The antibody covers a patch of a Pseudomonas thioredoxin family protein centred on a helix near the N-terminus. The patch takes in the loop after that helix, part of a second helix, and a nearby strand and turn, mixing hydrophobic side chains with charges of both signs.

Target sequence: MPIRDVSEAEFNRAMHLLGMPALLYVWAPWCAPCRLFSPIYQQTVTPFPGVAAFRINAASAPQIQTALNLATVPAVLAFNRDGKETGRFIGLKNGQQLHEWVLAHLTTPAPPSPR

Starting antibody Fv: VH: QVQLQQSGPGLVKPSGTLSLTCAVSGASSARFYEDSWVRQSPGRGLEWIGGITGFGVTTYSPSLKSRVTMSVDQPKNQFSLHLTSVTAADTAVYYCARSANRKEYWGQGTLVTVSS VL: DIQLTQSPSSLSVSVGDRVTITCRASQAIGKRLAWYQQKPGKAPKLLLYAASLLVSGVPSRFSGSGSGTDFTLTISSLQPEDFATYYCQHYSDDIFFGGGTKVEIK

Backbone model:
């Protein structure tokens, strides 16, 4: 599936009408590690079937880090088909680490909530 | 249940400002939602005016962008539309809506007539 | 701007008929298309999103298909409560509604 580059509004719209699992990669032009990770995300995620894959540039989406409670980039977030977050990571992963992480978070139940 | 209640004047003078408010009750705790305004007239059909996300990100119809603003009053759970420099072409039924969790909730509509 | 053209503008039909309404986008929009039903004096009601996904509570006689530029709404066996005007809407880069299709009793 091709990865969509989205604005804040487009991502929000996709998420309230979501009918499949989703991934969001948050990056920025000032983020040197993002230059290494952007091709890894593209190459690793595109072959996954049944996933809505997104990429958002924090420079043109100034509220996204606050909206997602993200301190830094690069970051990847996973969501189930109901739009509930199932996991996230900040920083770099290589292709195999990302592949394993995606499998775990698109096929794994949401973590139990504490009481 | 989620309900949207519209308020605002139904008569606006030419060159004035159209102002409407939508109060949301029974809202879900959805993380991703959009509040919007849509208008309908016999000559134009349904026309999306603009939207605002739960995090305050606005988008406006390109044809109306220079005259429209939307705002949110979070304590009152309300959102508002302001359309400036109105003419007879802005006479329409105005609807507010909330989209969340693969559902959409609409207000009942307000006929706004632009007339002297 | 991505325009939507609906066909036909109106239909005269009977209860039990199969109804087909088409919507064409001026540029490809993937599956980012919704269908709405509107009865006189009422707000529009979302029926389908993502071209083919039914909103919870919408009867299964409603179905949608299409991707890219050409989309179809089908009502497999029209019921008395289905006489209404139907609108397509895209939510790609902007939001735009089609001109509507009025489904009337014959």
């Amino acid at each position: 599936m091709p990865i969509r580059d989205v604005s804040e509004a487009e991502f929000n719209r996709a998420m309230h009408l979501l009918g499949m699992p989703a991934l969001l990669y948050v990056w920025a032009p000032w983020c040197a590690p993002c230059r290494l990770f952007s091709p890894i995300y593209q190459q690793t995620v595109t072959p996954f079937p049944g996933v809505a894959a997104f990429r958002i540039n924090a420079a043109s989406a100034p509220q996204i880090q606050t909206a997602l409670n993200l301190a830094t980039v690069p970051a990847v977030l996973a969501f189930n088909r109901d739009g509930k977050e199932t996991g996230r990571f900040i920083g770099l992963k290589n292709g195999q680490q990302l592949h394993e992480w995606v499998l775990a978070h698109l096929t794994t139940p949401a973590p139990p909530s504490p009481r | 249940q989620v309900q949207l209640q519209q308020s605002g004047p139904g008569l606006v003078k030419p060159s004035g400002t159209l102002s409407l408010t939508c109060a949301v009750s029974g809202a879900s705790s959805a993380r991703f939602y959009e509040d919007s305004w849509v208008r309908q007239s016999p000559g134009r059909g349904l026309e999306w005016i603009g939207g605002i996300t739960g995090f305050g990100v606005t988008t406006y119809s390109p044809s109306l962008k220079s005259r429209v603003t939307m705002s949110v009053d979070q304590p009152k759970n309300q959102f508002s539309l302001h359309l400036t420099s109105v003419t007879a072409a802005d006479t329409a039924v105005y609807y507010c809506a909330r989209s969340a969790n693969r559902k959409e909730y609409w207000g009942q509509g307000t006929l706004v007539t632009v007339s002297s | 701007d991505i325009q939507l053209t609906q066909s036909p503008s109106s239909l005269s039909v009977s209860v039990g008929d199969r109804v087909t309404i088409t919507c064409r986008a001026s540029q490809a929009i993937g599956k980012r298309l919704a269908w709405y039903q509107q009865k006189p004096g009422k707000a529009p009601k979302l029926l389908l999103y993502a071209a083919s996904l039914l909103v919870s509570g919408v009867p299964s006689r409603f179905s949608g298909s299409g991707s890219g530029t050409d989309f179809t709404l089908t009502i497999s066996s029209l019921q008395p409560e289905d006489f209404a005007t139907y609108y397509c809407q895209h939510y790609s880069d902007d939001i735009f509604f089609g001109g509507g299709t009025k489904v009337e009793i014959k």

Every structure and binding outcome described here is computed by a model, and none is measured. Residues are numbered sequentially along each chain, without an antibody numbering scheme. Each mutant is built on and compared with the template, meaning the best design so far.

## Heavy-chain 55 and 99

What happens with heavy-chain Phe55 to Tyr and Ser99 to Gly? Predicted affinity is about unchanged, and the starting design remains the template. Tyrosine rests against target Ala67 as phenylalanine does, so the added hydroxyl appears tolerated. Glycine gives up most of serine's contact with target His16, and heavy-chain Phe32 leaves target Asn12, with no evident net cost.

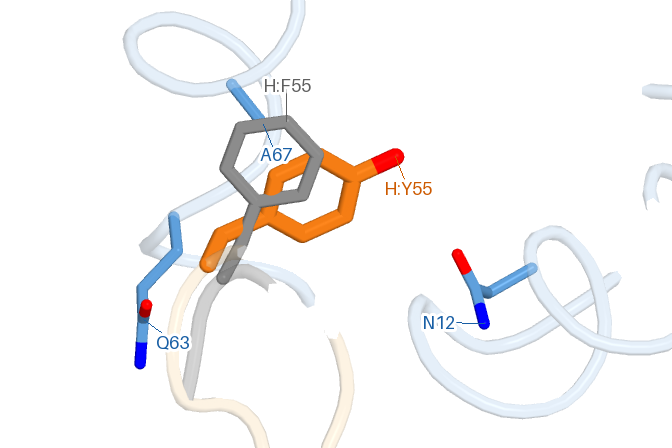
Heavy-chain Phe55 to Tyr beside target Asn12, Gln63 and Ala67, with the old side chain gray, the new one orange and the target's residues blue. Dashes in these pictures mark polar contacts in a single prediction; the text goes by what most predictions agree on, which may be fewer bonds.

## Heavy-chain 31, 34 and 55

What if heavy-chain Phe55 to Tyr comes with heavy-chain Arg31 to Gln and Glu34 to Tyr? The predicted loss is large. The mutant cannot be placed reliably on the target, so its contacts are unknown. In the template, Arg31 forms a salt bridge with target Glu85, and Glu34 another with target Arg13. Since Tyr55 seems tolerated, removing those charges is the likelier cause.

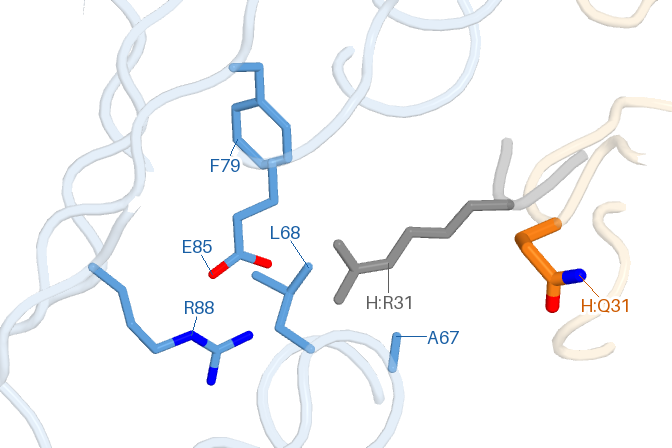
Heavy-chain Arg31 to Gln, laid onto the template's pose, near target Phe79, Glu85 and Arg88.

## Heavy-chain 33 and light-chain 91

How do heavy-chain Tyr33 to Asp and light-chain Tyr91 to Thr fare? They come out far behind in the prediction, with no dependable binding geometry. In the template, Tyr33 makes a backbone hydrogen bond to target Asn12, while Tyr91 lies against target Arg13 and Leu17. A small threonine probably cannot cover that surface, though either replacement could be responsible.

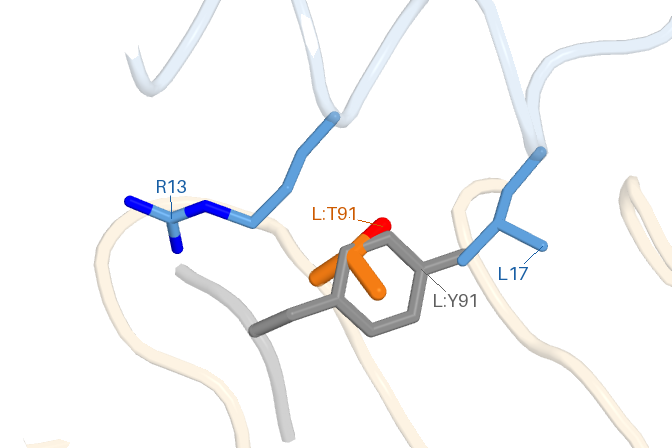
Light-chain Tyr91 to Thr beside target Arg13 and Leu17.

## Heavy-chain 33 and 55, light-chain 92

What follows from heavy-chain Tyr33 to Phe and Phe55 to Val, plus light-chain Ser92 to Glu? This mutant is expected to be a much weaker binder. Phe33 keeps the backbone bond to target Asn12, and Glu92 adds one to target Arg13. Val55 meets target Gln63 instead of Ala67, and heavy-chain Arg102 stops packing against target Leu18. Losing the ring at position 55 may matter, but the contacts hardly explain so large a drop.

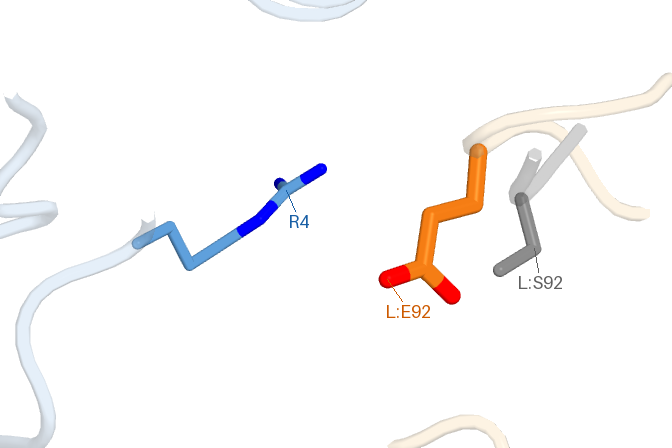
Light-chain Ser92 to Glu with target Arg4.

## Heavy-chain 32 and light-chain 49

Where do heavy-chain Phe32 to Thr and light-chain Tyr49 to Lys lead? Predicted affinity decreases sharply. Phe32 nestles among target Phe11, Asn12, Met15 and Phe79. Threonine loses the first two, although it hydrogen-bonds to the backbone of target Gly83. Lys49 still touches target Leu17 but brings a charge beside it. Both replacements plausibly suit these hydrophobic surfaces less well than the rings do.

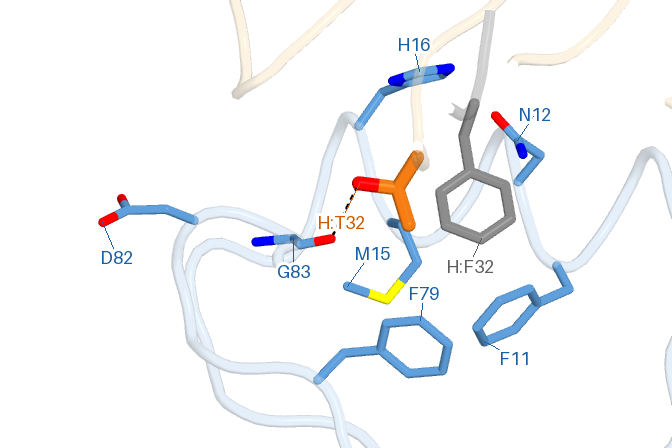
Heavy-chain Phe32 to Thr among target Phe11, Met15, Phe79 and Gly83.

## Heavy-chain 32, 53 and 100

And heavy-chain Phe32 to Met, Thr53 to Asn and Ala100 to Ser? The mutant is far inferior by the score. Methionine reaches target Met15 and Phe79 but, like threonine, misses target Phe11. Asn53 gains a hydrogen bond to target Asn12, and position 100 stays peripheral. The antibody shifts, breaking the salt bridge from heavy-chain Arg31 to target Glu85, which suggests that the rigid ring helps to seat it.

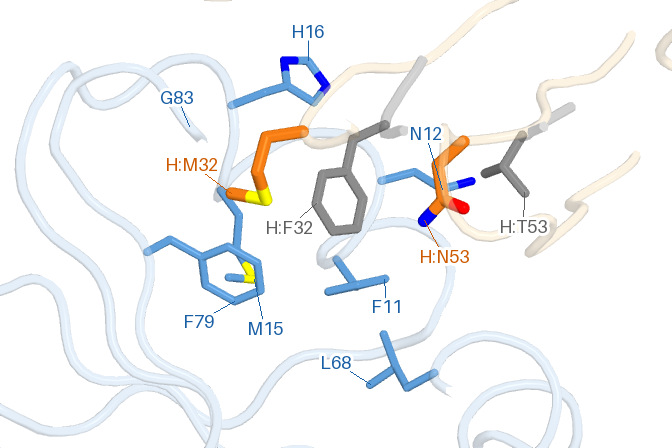
Heavy-chain Phe32 to Met and Thr53 to Asn around target Phe11, Asn12, Met15 and Phe79.

## Heavy-chain 31 and 56, light-chain 92

What do heavy-chain Arg31 to Lys and Gly56 to Leu do alongside light-chain Ser92 to Asp? They bring a predicted loss. Lysine keeps the charge but loses the bridge to target Glu85, perhaps for lack of reach. Leu56 only grazes target Gln63, as glycine does. Asp92 gains a salt bridge with target Arg4 and a backbone bond to target Arg13, but sits near the like charge of target Glu10.

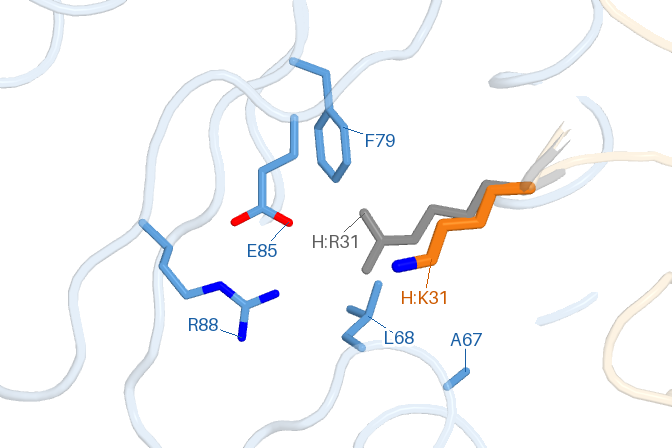
Heavy-chain Arg31 to Lys near target Ala67, Leu68 and Glu85.

## Heavy-chain 31 and light-chain 32

Which way does the prediction move with heavy-chain Arg31 to Leu and light-chain Arg32 to Phe? The mutant is expected to be a weaker binder. The new phenylalanine removes a positive charge beside target Arg4 and lies against that residue and target Ala14. Leucine, however, forfeits the bridge to target Glu85 and gains little packing, which may outweigh any benefit on the light chain.

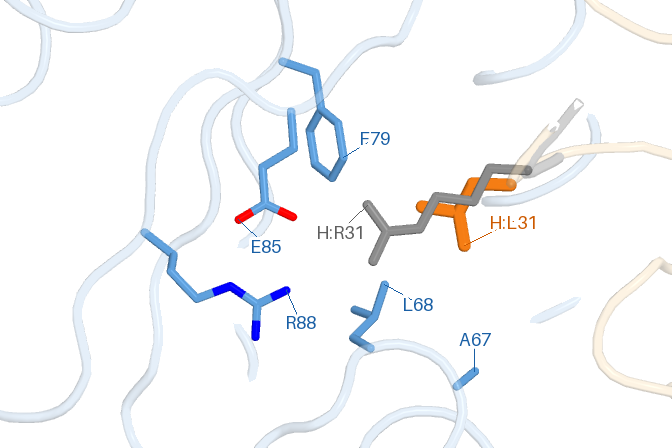
Heavy-chain Arg31 to Leu near target Ala67, Leu68, Phe79 and Glu85.

## Heavy-chain 55 and 102, light-chain 93

What about heavy-chain Phe55 to Leu and Arg102 to Asn, with light-chain Asp93 to His? Predicted affinity decreases. Asn102 preserves the hydrogen bonds to the target backbone, but loses the salt bridge with target Asp82 and the packing against target Leu17 and Leu18. Leu55 trades target Ala67 for Asn12. His93 turns a like-charge pairing with target Glu10 into a hydrogen bond, apparently too little to compensate.

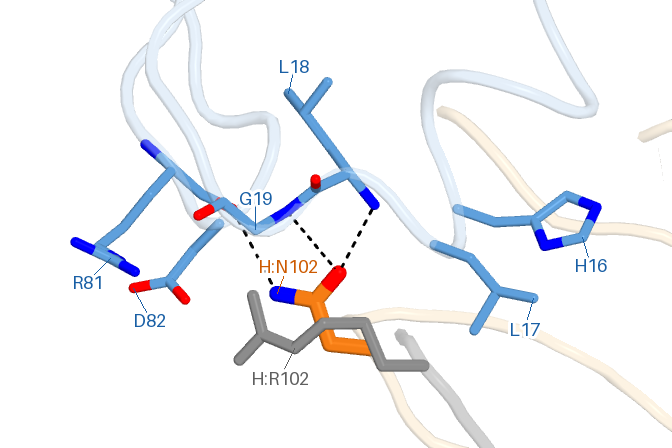
Heavy-chain Arg102 to Asn beside target His16, Leu18, Arg81 and Asp82.

## Heavy-chain 34 and 59

How does the design respond to heavy-chain Glu34 to Lys and Thr59 to Lys? It falls far behind in the prediction, and no trustworthy pose emerges. In the template, Glu34 pairs with target Arg13, and Thr59 lies at the edge of that same arginine. Two lysines there would plausibly turn attraction into repulsion.

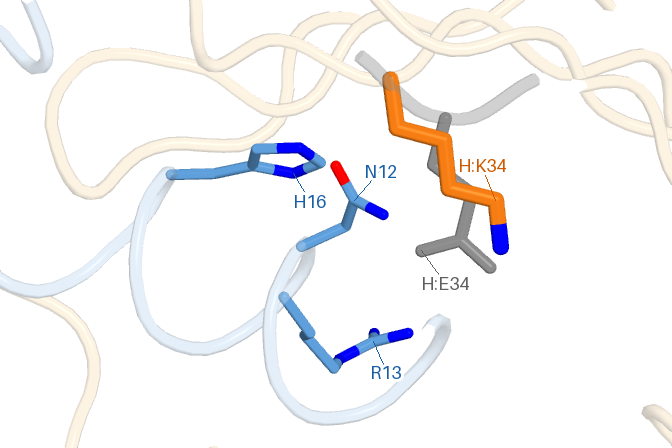
Heavy-chain Glu34 to Lys beside target Asn12, Arg13 and His16.

## Heavy-chain 31 and 99

What comes of pairing heavy-chain Arg31 to Leu with heavy-chain Ser99 to Thr? The result is a large predicted loss. Threonine extends serine's contact with target His16 to target Leu17. Yet the bridge to target Glu85 disappears again, light-chain Tyr91 leaves target Arg13, and heavy-chain Val57 leaves target Gln63. Those losses probably dominate, though neither replacement is tested alone.

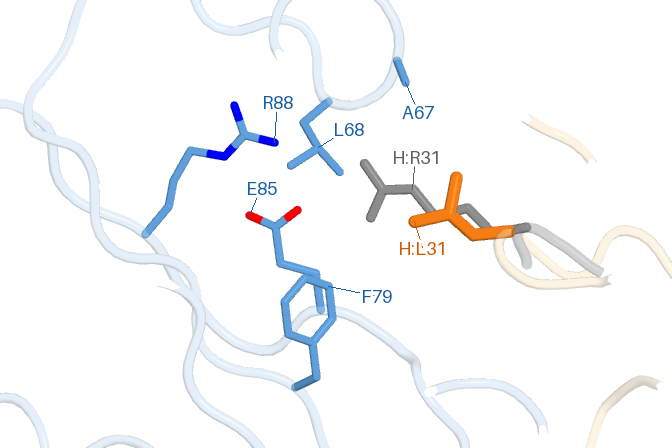
Heavy-chain Arg31 to Leu with target Phe79, Glu85 and Arg88.

## Heavy-chain 53, light-chain 92 and 93

What happens with heavy-chain Thr53 to Asn and light-chain Ser92 to Gly and Asp93 to Glu? Predicted affinity increases, and all three replacements enter the template. Gly92 and Glu93 each gain a backbone hydrogen bond to target Arg13. The longer glutamate also bonds to target Ser7 and leans on target Glu10, despite their shared charge.

Asn53 stays against target Asn12, while heavy-chain Phe55 gains target Glu8 and Phe11 and heavy-chain Tyr33 loses its backbone bond. Glycine's flexibility may let the light-chain loop fit more closely, but the credit belongs to the set.

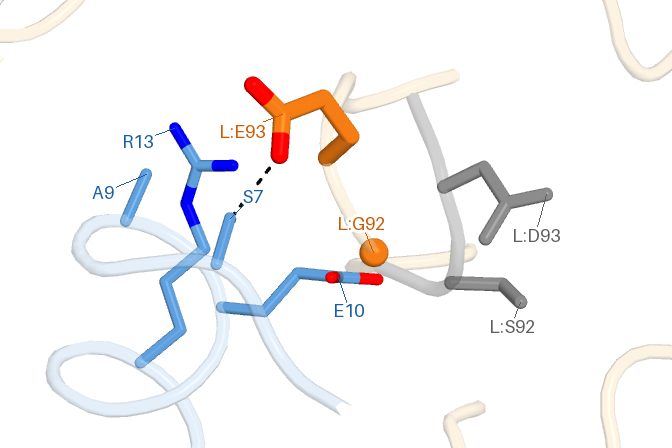
Light-chain Asp93 to Glu and Ser92 to Gly beside target Ser7, Glu10 and Arg13.

## Heavy-chain 33 and light-chain 92

How do heavy-chain Tyr33 to Leu and light-chain Gly92 to Ser compare with this template? The mutant is inferior by the score. Position 33 only brushes target Asn12 and His16 with either side chain, whereas serine loses glycine's backbone bond to target Arg13. That points toward position 92, although tyrosine could also be supporting its own loop.

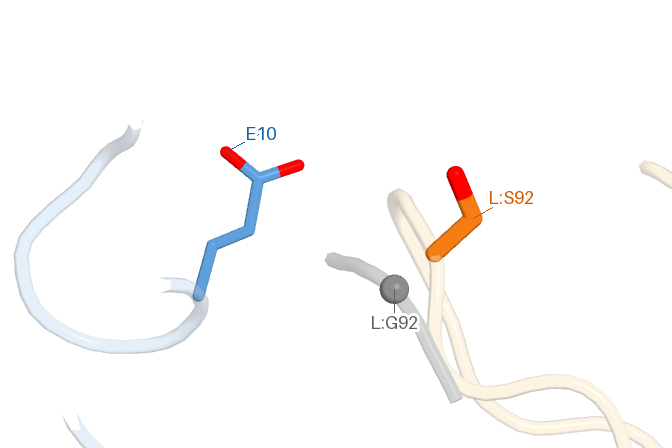
Light-chain Gly92 to Ser near target Glu10.

## Heavy-chain 99 and 102, light-chain 32

Where do heavy-chain Ser99 to Thr and Arg102 to Lys, with light-chain Arg32 to Phe, take the design? It comes out ahead in the prediction and becomes the template. Thr99 adds a backbone bond to target His16 and contact with target Leu17. Lys102 gives up arginine's contacts with target Leu17 and Leu18, but keeps the backbone bond to target His16 and the bridge to target Asp82.

Light-chain Phe32 settles against target Arg4, Ala14 and Phe54, presumably exchanging repulsion for packing. Both it and Thr99 appear earlier in losing mutants with heavy-chain Leu31, so a losing combination need not rule out each member.

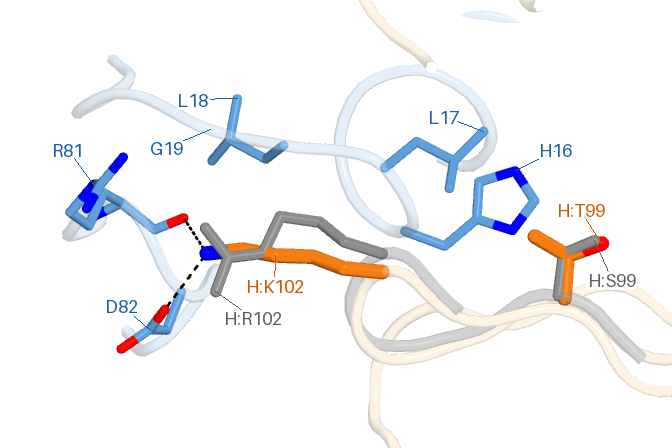
Heavy-chain Arg102 to Lys and Ser99 to Thr beside target His16, Leu17 and Asp82.

## Heavy-chain 31 and 53, light-chain 53

What is the effect of heavy-chain Arg31 to Leu and Asn53 to Asp, plus light-chain Leu53 to Asn? A weaker binder is expected. Leu31 once more lacks the bridge to target Glu85. Heavy-chain Asp53 keeps its contact with target Asn12, but light-chain Asn53 largely withdraws from target Gly19, and heavy-chain Thr99 loses its backbone bond. The recurring loss of the bridge strengthens the inference that Arg31 matters.

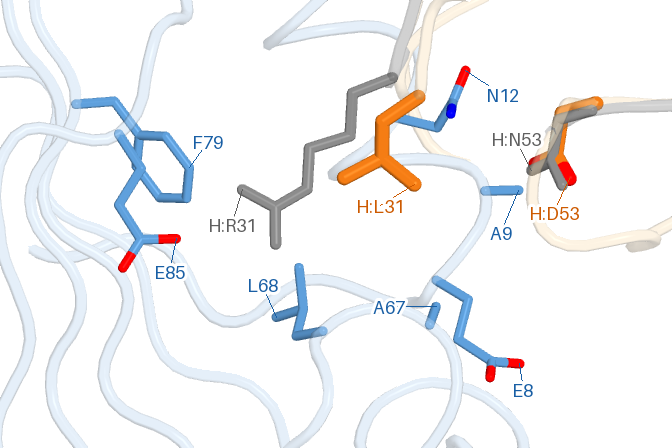
Heavy-chain Arg31 to Leu and Asn53 to Asp with target Asn12, Ala67, Leu68 and Glu85.

## Heavy-chain 53 and 59, light-chain 95

And heavy-chain Asn53 to Pro and Thr59 to His, with light-chain Ile95 to Glu? Predicted affinity decreases steeply. Glu95 gains a salt bridge with target Arg13, but His59 loses the hydrogen bond that threonine now makes to it, touching target Ala9 instead. Pro53 stays on target Asn12, while heavy-chain Val57 leaves target Glu8 and Gln63. Proline may distort the loop, and burying glutamate may cost more than its bridge returns.

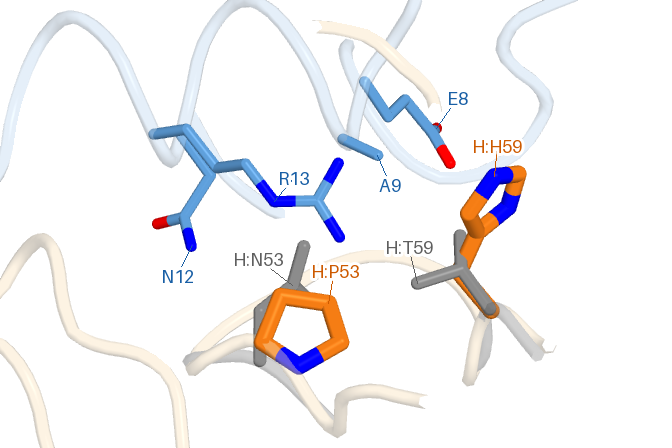
Heavy-chain Asn53 to Pro and Thr59 to His beside target Glu8, Ala9, Asn12 and Arg13.

## Heavy-chain 102, light-chain 32 and 92

What if heavy-chain Lys102 to Arg and light-chain Phe32 to Arg and Gly92 to Ser restore three starting residues? The predicted loss is large. Arg102 recovers its packing against target Leu17 and Leu18. However, light-chain Arg32 loses target Ala14 and Phe54 and again faces the like charge of target Arg4, while Ser92 drops the backbone bond to target Arg13. The contacts suggest that the light chain accounts for much of the loss.

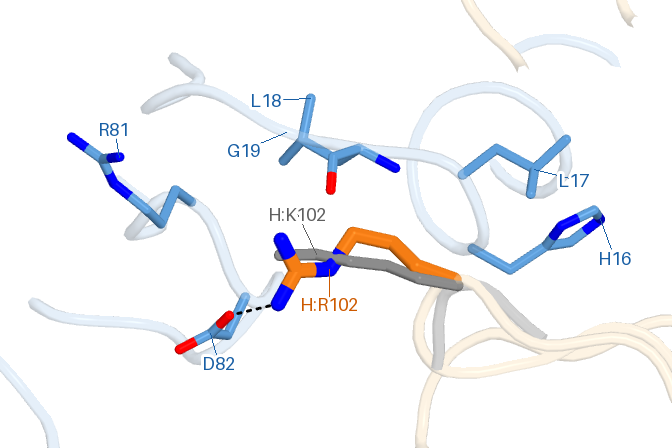
Heavy-chain Lys102 to Arg beside target His16, Leu17, Leu18 and Asp82.

## Heavy-chain 54 and 57

How do heavy-chain Gly54 to Ser and Val57 to Thr fare? They yield a predicted gain, and both are kept. Serine hydrogen-bonds to target Asn12, which glycine scarcely reaches. Threonine, similar in shape to valine, stays against target Glu8 and adds a hydrogen bond to it, while giving up target Gln63. Small hydroxyl side chains seem to suit this polar face of the helix.

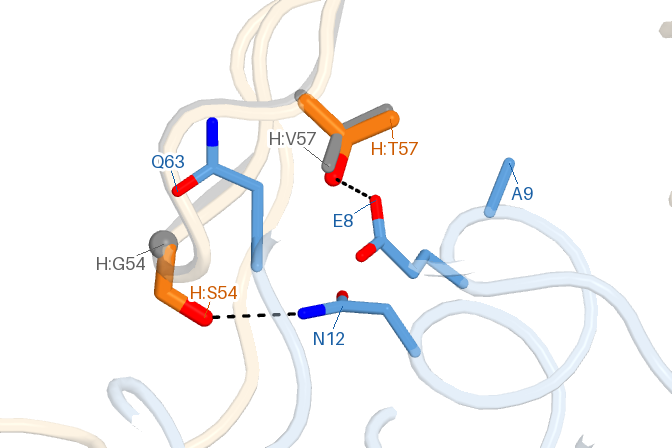
Heavy-chain Val57 to Thr and Gly54 to Ser beside target Glu8, Asn12 and Gln63.

## What the target wants

The Ser54 and Thr57 mutant is the best overall, and it is expected to be a much stronger binder than the starting design, with a confidently modelled interface. It carries heavy-chain Asn53, Ser54, Thr57, Thr99 and Lys102, and light-chain Phe32, Gly92 and Glu93.

Final sequence: VH: QVQLQQSGPGLVKPSGTLSLTCAVSGASSARFYEDSWVRQSPGRGLEWIGGINSFGTTTYSPSLKSRVTMSVDQPKNQFSLHLTSVTAADTAVYYCARTANKKEYWGQGTLVTVSS VL: DIQLTQSPSSLSVSVGDRVTITCRASQAIGKFLAWYQQKPGKAPKLLLYAASLLVSGVPSRFSGSGSGTDFTLTISSLQPEDFATYYCQHYGEDIFFGGGTKVEIK

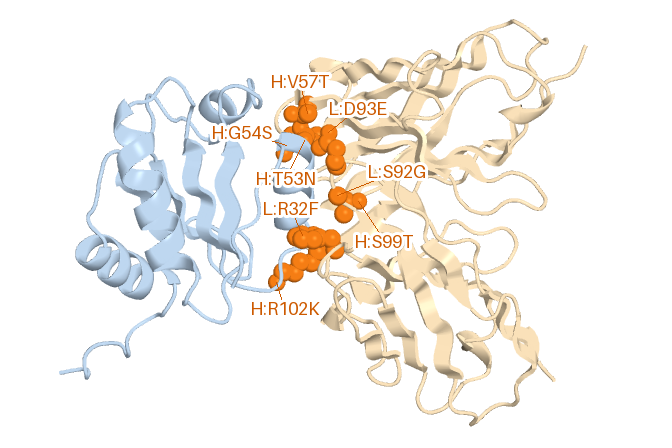
The whole final complex, with the target pale blue, the antibody pale orange and the side chains that differ from the start as orange spheres.

The predictions favor aromatic rings along the target's central helix: heavy-chain Phe32 against target Phe11, Met15 and Phe79; heavy-chain Phe55 against target Phe11, Ile64 and Ala67; light-chain Tyr91 against target Arg13 and Leu17; and light-chain Phe32 against target Arg4, Ala14 and Phe54. They also favor heavy-chain charges matched to their partners, with Arg31 facing target Glu85, Glu34 facing target Arg13, and a positive residue at 102 facing target Asp82.

Around these anchors, they favor small hydroxyl side chains at heavy-chain 54, 57, 59 and 99, and light-chain Gly92 and Glu93 for backbone bonds to target Arg13. They disfavor replacing the rings with smaller or more flexible groups, removing the salt bridges, bringing positive charge near target Arg13 or Arg4, and possibly proline at heavy-chain 53. Because every mutant combines replacements, each of these preferences is an inference from the pattern across mutants.